Sequence changes at the interface between a nanobody and bacterial ribosomal protein uL23

The target was the bacterial large ribosomal subunit protein uL23, and the binder was a nanobody. Structures and binding outcomes alike were computed from models, and none has been tested by experiment. Residues are numbered sequentially along each chain as shown.

Target sequence: MITKERLLKTILLPHFSEKATLALENNNTYVFKVSLYATKPVVKAAIEHLFNVTVDGVRIVRLKPKQRLFKGIKGKKKAIKKAYVKLQAGQTIDLAGISA

Starting nanobody, the first reference: QVQLQESGGGLEQPGGSLRLSCATSGVGYHINTTGWYRQAPGKQRELVATFANNGKIEYADFVEGRFTISRDNAKNTVYLQMNGLRPEDTAVYYCHALALRLRRFELYDYWGQGTQVTVSS

The predicted pose of the binder on its target:
Amino acid sequence: MITKERLLKTILLPHFSEKATLALENNNTYVFKVSLYATKPVVKAAIEHLFNVTVDGVRIVRLKPKQRLFKGIKGKKKAIKKAYVKLQAGQTIDLAGISA
Amino acid sequence: QVQLQESGGGLEQPGGSLRLSCATSGVGYHINTTGWYRQAPGKQRELVATFANNGKIEYADFVEGRFTISRDNAKNTVYLQMNGLRPEDTAVYYCHALALRLRRFELYDYWGQGTQVTVSS
């Protein structure tokens, strides 16, 4: 069962990049940084609850941290998850105020 | 801060019509739902109608098809067309927005100042 508190903690930040911009322009798809424990159903429920939109699909990508060498010893940055969230046609999310 | 500016209230005869407007503004927020509530003297505030971001509309049962909520996205304005007014519709009508604060993904309730609607012969 997905609680309101869990939903609120699943979506961490919107993600802005050239790839994310193209996804929005071409496919009405918004990209978010999400909890490492996030799943497609949880992300869908969270976005629908928070933004009151209809989600047509969710694709989740886990990005491996780059390995770093420091004095010959490997170190890792933390892994991140990105969710590509496609909205029903005609629906939008206004994220412009965050980038300011 | 989300700011709500209502207009359109006034005095009307039974059977008459009024159109309420609610303009919303604010930076860093996403509007989840906008709607109208009303409060008559000595009564609890009650829902009249809502317009969700996804286009879903809900009305309170007492509306009985007399009121219509609509949204103009270009103007960030929600309207309540009130037809067939009755004396029991007399109340202060409040615009309400449920808005998501984008920096923290938190939902907040925002209320307008209210506009008086009075229906009497």

The first variant carried L102R in CDR3. In the reference, the L102 side chain packed against F51, L95 and I98 of the target. Predicted binding was essentially unchanged, and the reference was kept. R102 made only marginal contact with target residues 96 to 99, while the neighboring R103 gained a backbone-to-backbone hydrogen bond with target I98. That new bond may have offset the lost nonpolar packing.

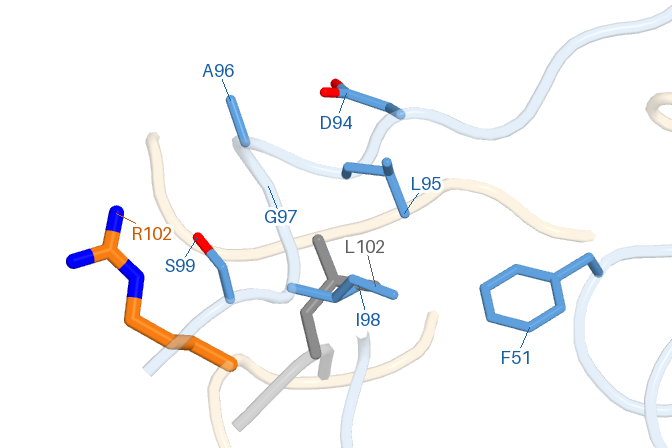
Close-up of L102R, with the old side chain in gray, the new one in orange and target residues including F51, L95 and I98 in blue. Throughout, dashed lines are the polar contacts of just the one model drawn; a bond that most other predictions lack is treated as absent in the text.

The next variant combined H30R in CDR1 with F105L and L107R in CDR3. H30 hydrogen-bonded through its side chain to the backbone of target F51 and packed on F51 and I93. F105 sat against a broad nonpolar patch (I11, L12, L13, P14, F32 and F51), and L107 lay on H49. Predicted binding was reduced, so the reference stood. The model gave no reliable placement for the altered interface, so the loss cannot be assigned to any one of the three mutations.

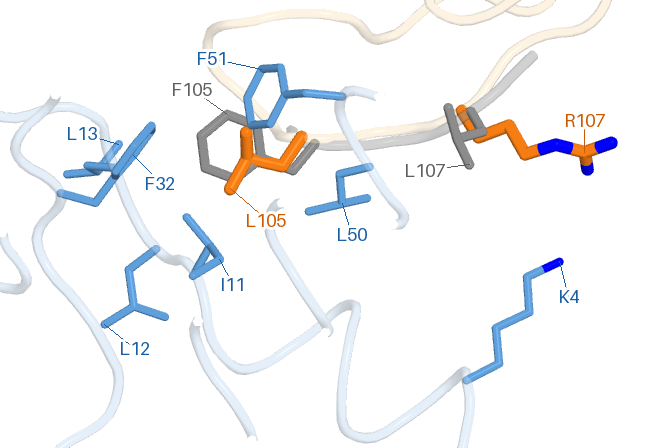
Close-up of F105L and L107R, laid onto the earlier design's pose, with target residues including I11, L13, F32 and F51.

F105Y was then tested alone, at the residue covering that same nonpolar patch. The mutation was predicted to be neutral, and F105 was retained. Y105 kept its packing on I11 and F51 and added L50, but no longer touched L12, L13, P14 or F32. Elsewhere, G28 formed a backbone hydrogen bond with target A96, the N53 side chain bonded to the backbone of T92, and L107 lost H49. These gains and losses may roughly have balanced.

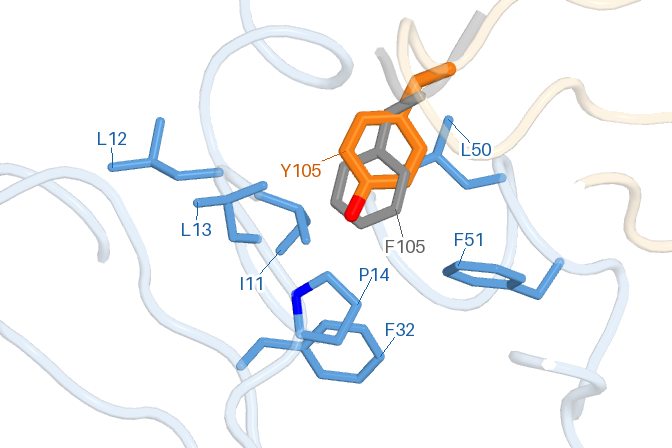
Close-up of F105Y, with target residues including I11, L13, F32 and F51.

N32Y changed a CDR1 residue with a dense set of polar contacts. The N32 side chain hydrogen-bonded to the backbone of target H49 and L50 and to N52, its backbone also bonded to N52, and it packed on N52. Predicted affinity fell, and N32 was kept. No dependable pose emerged for Y32. A likely reason is size: the much bulkier tyrosine would have trouble occupying the space of a small asparagine.

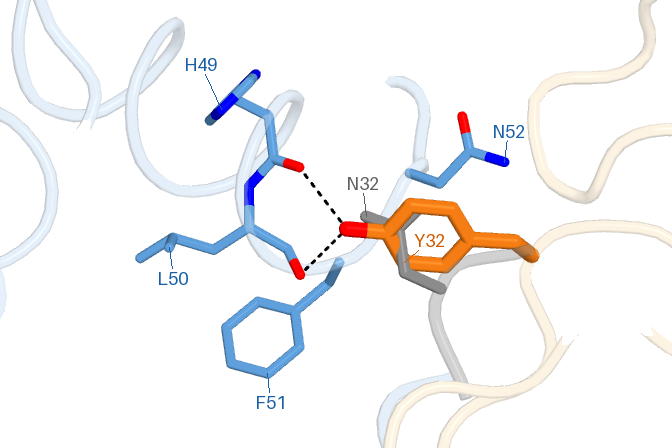
Close-up of N32Y, with target residues H49, L50, F51 and N52.

N54G removed a side chain in CDR2. N54 shared a backbone-to-backbone hydrogen bond with target N52 and packed on N52 and V53. Predicted binding stayed about the same, and the reference was not replaced. G54 preserved the backbone bond with N52 and added one from its backbone to Q91, although N53 lost its packing on N52 and L102 its packing on F51. The contribution of position 54 therefore seemed to come largely from its backbone.

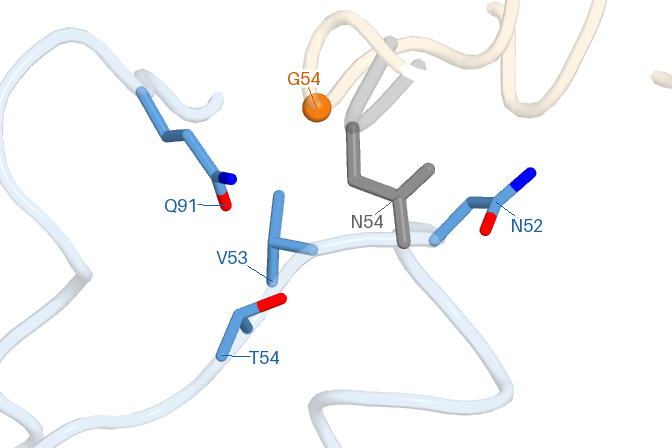
Close-up of N54G, with target residues N52, V53, T54 and Q91.

L100Y replaced a CDR3 leucine that packed on target L50 and F51. The mutation was predicted to be deleterious, and L100 remained in the reference. The model could not place Y100 with confidence, so there were no new contacts to interpret. The larger, partly polar tyrosine may simply have been too big for the space leucine had filled.

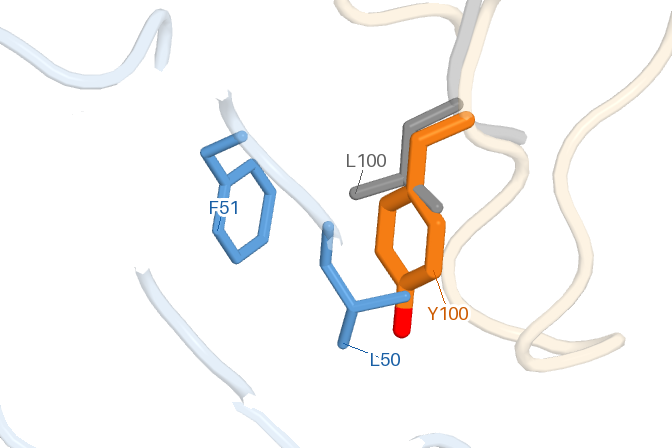
Close-up of L100Y, with target residues L50 and F51.

N53H altered a CDR2 residue whose side chain hydrogen-bonded to the backbone of target F51 and packed on N52. Predicted binding was greatly improved, and the N53H variant became the new reference. H53 still packed on N52, but its side chain now bonded to the backbone of T92 instead of F51. H30 lost its packing on I93. The larger histidine ring, still able to hydrogen-bond, probably suited this polar stretch of the target, though the count of contacts hardly changed and does not explain so large a gain.

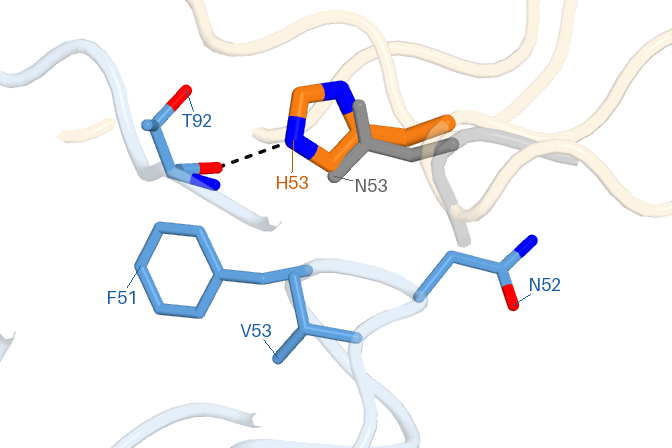
Close-up of N53H, with target residues F51, N52, V53 and T92.

On this new reference, L100T, L102F and L107V were introduced together in CDR3. L100 packed on L50 and F51, L102 on F51, L95 and I98, and L107 on H49 and L50. Predicted affinity fell sharply, and all three leucines were kept. No trustworthy pose was obtained for any of the new residues. The three changes came together, so the harm cannot be traced to one of them.

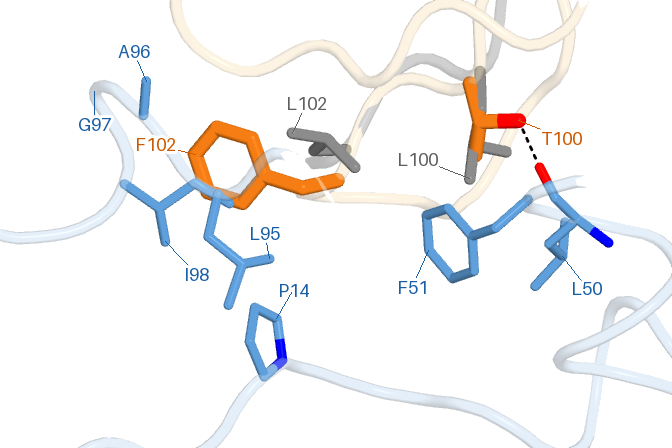
Close-up of L102F and L100T, with target residues including L50, F51, L95 and I98.

F105M returned to the residue lying across I11, L12, L13, P14, F32 and F51. This single mutation was predicted to be strongly beneficial, and it was carried forward alongside N53H. M105 packed on I11, P14 and F51, fewer residues than phenylalanine had touched, so the contacts alone do not account for the gain. Methionine's flexible, nonpolar side chain may have fitted the patch better than a rigid ring.

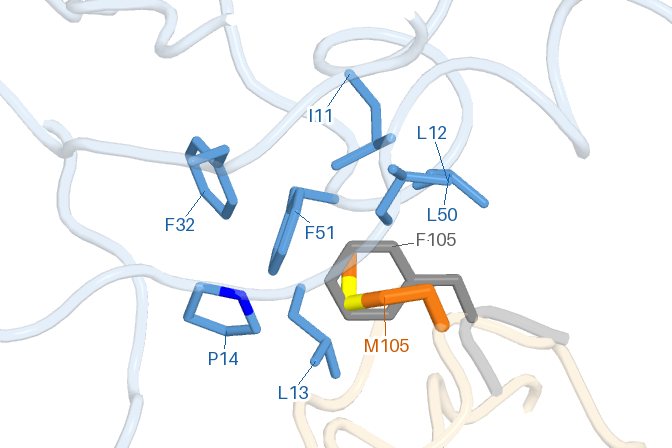
Close-up of F105M, with target residues including I11, L13, P14, F32 and F51.

H30L tested the CDR1 histidine by itself. In the current reference, the H30 side chain hydrogen-bonded to the backbone of target F51 and packed on that residue. Predicted binding was greatly reduced, and H30 was restored. L30 still packed on F51 and also reached D94, while M105 exchanged I11 for L13. What disappeared was the hydrogen bond, which leucine's nonpolar side chain cannot make, and this is the likeliest source of the loss.

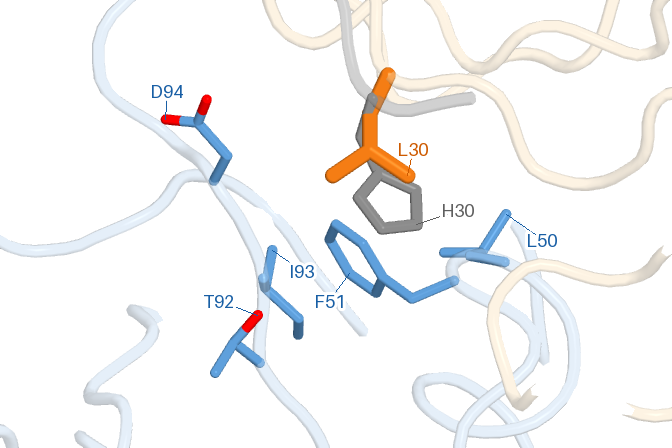
Close-up of H30L, with target residues including F51, I93 and D94.

L100V shortened the CDR3 side chain resting on target L50 and F51. Predicted affinity was effectively unchanged, and the reference stayed as it was. V100 held both contacts. Around it, G28 gained a backbone hydrogen bond with A96, the H30 side chain bonded to the backbone of D94, and M105 reached L12. Valine is also aliphatic and only slightly smaller, which probably explains why the packing survived.

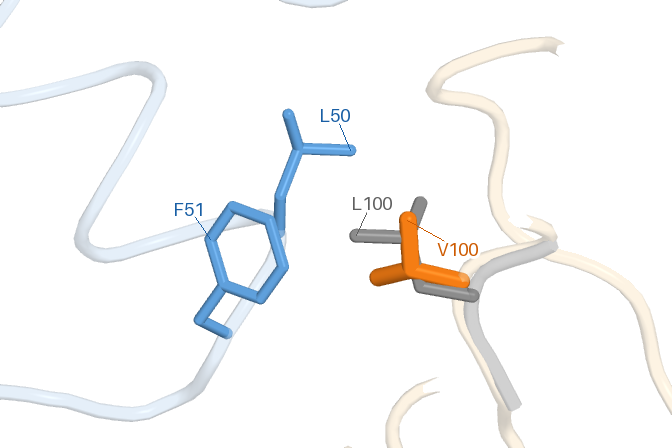
Close-up of L100V, with target residues L50 and F51.

L98R placed a positive charge at a CDR3 position where the leucine had no steady contact with the target. The mutation was predicted to be neutral and was not adopted. R98 made no steady contact either, and the only change recorded at the interface was H30 regaining its packing on I93. Distance from the target is the simplest explanation for the lack of effect.

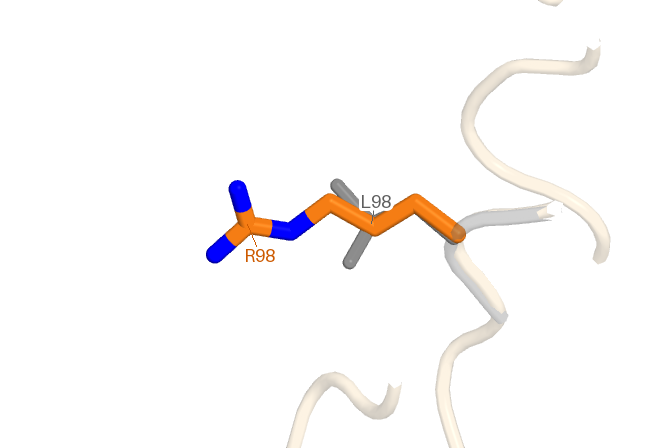
Close-up of L98R, with no target residue close enough to be drawn.

The following variant joined L100V to L102M and Y108H. L100 packed on L50 and F51, L102 on F51, L95 and I98, and Y108 had no steady contact with the target. Predicted binding was improved, and all three mutations entered the reference. V100 kept both of its contacts, M102 kept F51 and I98, and H108 stayed clear of the target. G28 bonded to A96 through its backbone, and H30 bonded to the backbone of D94 and packed on I93. L100V had been neutral alone, so the gain probably depended on L102M, Y108H or the combination, which were not separated.

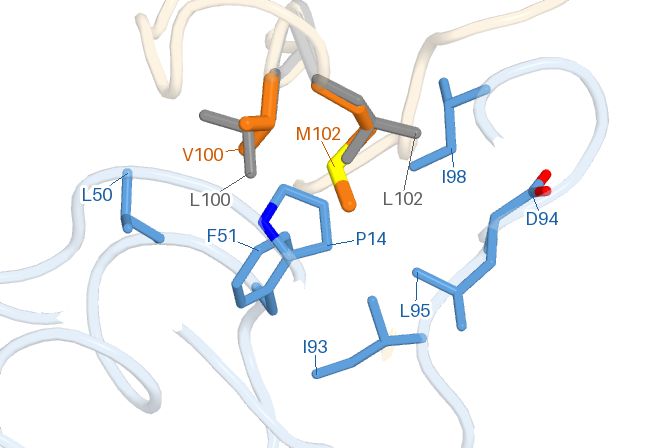
Close-up of L102M and L100V, with target residues including L50, F51, L95 and I98.

G28P changed the CDR1 glycine that shared a backbone-to-backbone hydrogen bond with target A96. Predicted affinity fell steeply, and the glycine was kept. P28 packed on G97 and M102 gained L95, but V27 lost its packing on G97 and the bond to A96 was gone. Proline's ring limits backbone hydrogen bonding, which probably accounts for much of the damage.

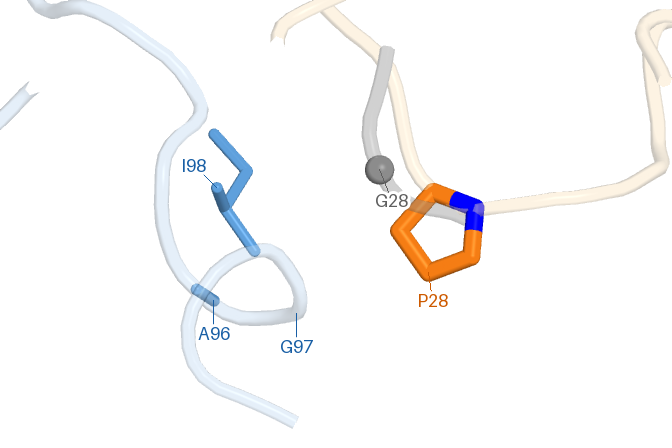
Close-up of G28P, with target residues A96, G97 and I98.

G28F, N54M and R103H were tested together. G28 held its backbone bond to A96, N54 bonded through its backbone to N52 and packed there, and R103 lay only at the margin of L13, G97 and I98. The combination was predicted to be strongly deleterious, and none of it was retained. None of the three new residues could be placed reliably, so their separate effects remain unknown.

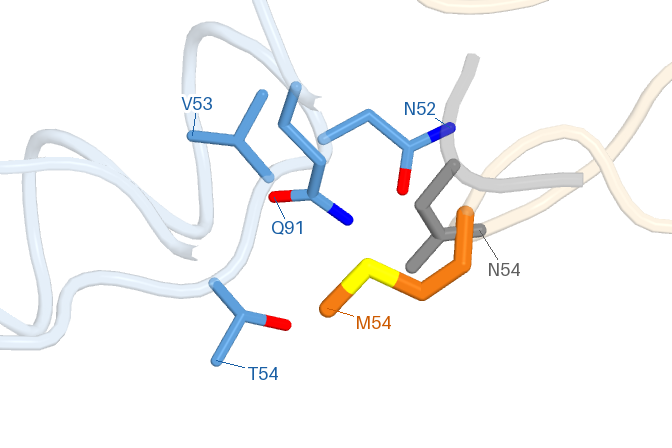
Close-up of N54M, with target residues N52, V53, T54 and Q91.

Y29L, H53Q and R103H formed another combination. Y29 grazed target D94, H53 packed on N52 and hydrogen-bonded through its side chain to the backbone of T92, and R103 was again marginal. Predicted binding was reduced, and the reference was unchanged. L29 still only grazed D94, and H103 packed on I98. Q53 kept N52 but lost the bond to T92, and H30 lost its packing on D94. The missing T92 bond may have contributed, but the three mutations were not tested apart.

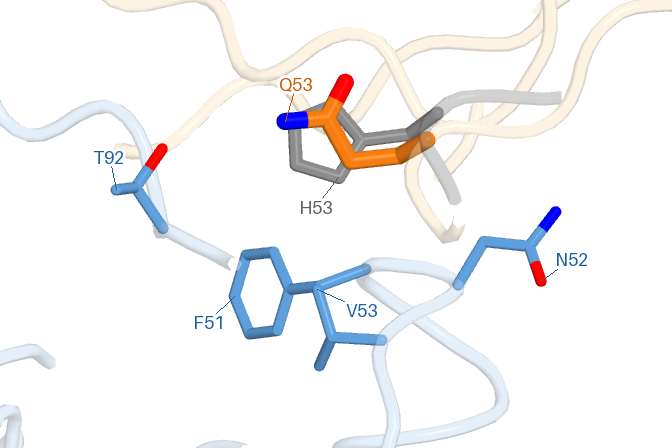
Close-up of H53Q, with target residues F51, N52, V53 and T92.

H30V, H53M and R103Q were then combined. The H30 side chain bonded to the backbone of F51 and D94 and packed on F51, I93 and D94; H53 and R103 had the contacts just described. Predicted affinity dropped heavily, and all three original residues stayed. V30 retained F51 and I93 without the hydrogen bonds, M53 made only slight contact with F51, N52 and T92, and Q103 barely reached L13. The backbone bonds of G28 to A96 and of N32 to N52 were also lost. Replacing two polar histidines with nonpolar side chains probably weakened the polar network, although the shares of each change are unresolved.

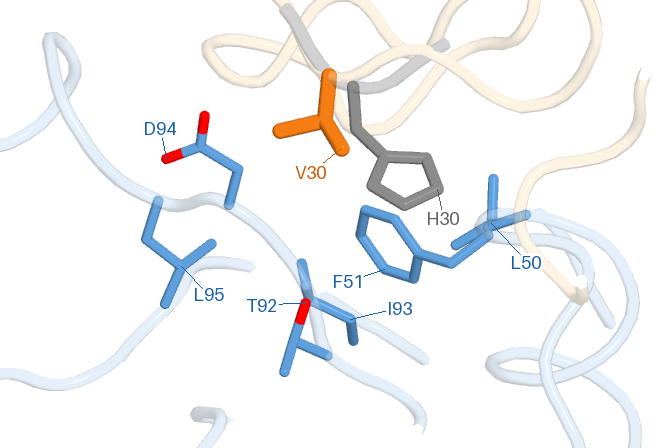
Close-up of H30V, with target residues including F51, I93 and D94.

N32F, A52S and M102I came next as a set. N32 carried its hydrogen bonds to H49, L50 and N52, A52 lay at the fringe of target N52, and M102 packed on F51 and I98. Predicted binding was greatly reduced, and the reference held. The model found no dependable arrangement for the new residues. Phenylalanine cannot replace asparagine's side-chain hydrogen bonds, a plausible contributor, but the other two mutations cannot be excluded.

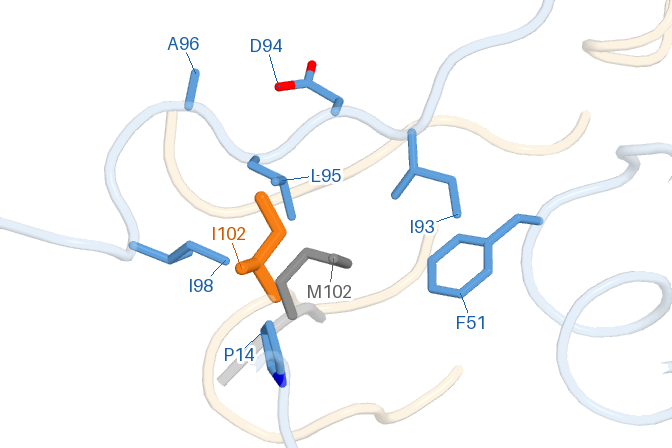
Close-up of M102I, laid onto the earlier design's pose, with target residues including P14, F51, L95 and I98.

R103L removed the charge from the CDR3 residue at the margin of target L13, G97 and I98. Predicted affinity was about the same, and R103 was kept. L103 packed on I98, a small nonpolar contact that made no discernible difference to the prediction.

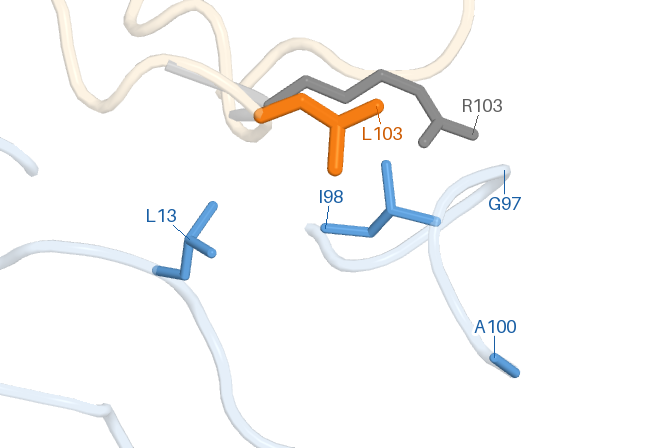
Close-up of R103L, with target residues L13, G97, I98 and A100.

The best design overall was therefore the reference carrying N53H, F105M, L100V, L102M and Y108H, with a large predicted improvement over the starting nanobody.

Final nanobody: QVQLQESGGGLEQPGGSLRLSCATSGVGYHINTTGWYRQAPGKQRELVATFAHNGKIEYADFVEGRFTISRDNAKNTVYLQMNGLRPEDTAVYYCHALAVRMRRMELHDYWGQGTQVTVSS

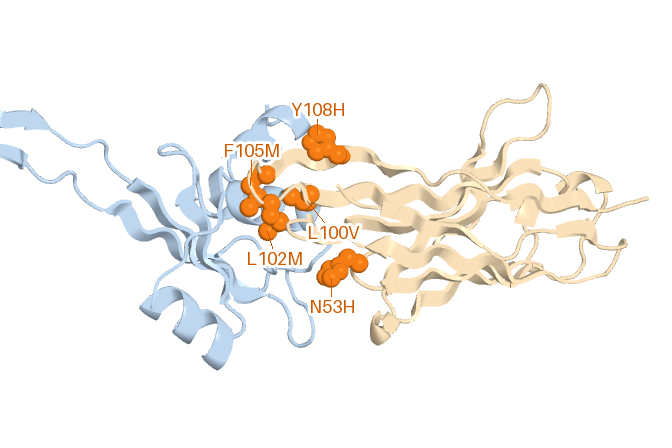
The whole final complex, with the target in pale blue, the nanobody in pale orange and the side chains that differ from the start as orange spheres.

For this target, the predictions favor a nanobody that pairs polar contacts to exposed backbone with nonpolar packing around target F51. On the polar side, position 32 favored asparagine, which bonds to H49, L50 and N52; tyrosine was unfavorable alone, and phenylalanine failed within a set. Position 30 favored histidine, whose side chain bonds to the backbone of F51 and D94. Leucine kept the packing on F51 but not the bond, and was much worse. Position 53 favored histidine over asparagine by a wide margin, while glutamine and methionine appeared only in losing combinations. Position 28 favored glycine, with its backbone bond to A96, and proline there was best avoided. At position 54 the backbone bond to N52 seemed to matter more than the side chain, since glycine was tolerated.

On the nonpolar side, position 100 favored a compact aliphatic residue against L50 and F51: leucine and valine were equivalent, and tyrosine was worse. Position 105, facing I11, L13, P14, F32 and F51, clearly favored methionine, with phenylalanine and tyrosine about equal behind it. Position 102 was more permissive. Arginine was neutral in the starting design, and methionine belonged to an improving set, but its own contribution is unproven. L107 packed on L50 in the final design, yet its replacements were tried only in failing groups, so its importance remains open.

Positions 98 and 103 tolerated single changes with little predicted effect, and are poor places to look for large gains. The clearest things to avoid are bulky aromatic residues at positions 32 and 100, a purely nonpolar side chain at position 30, and proline at position 28.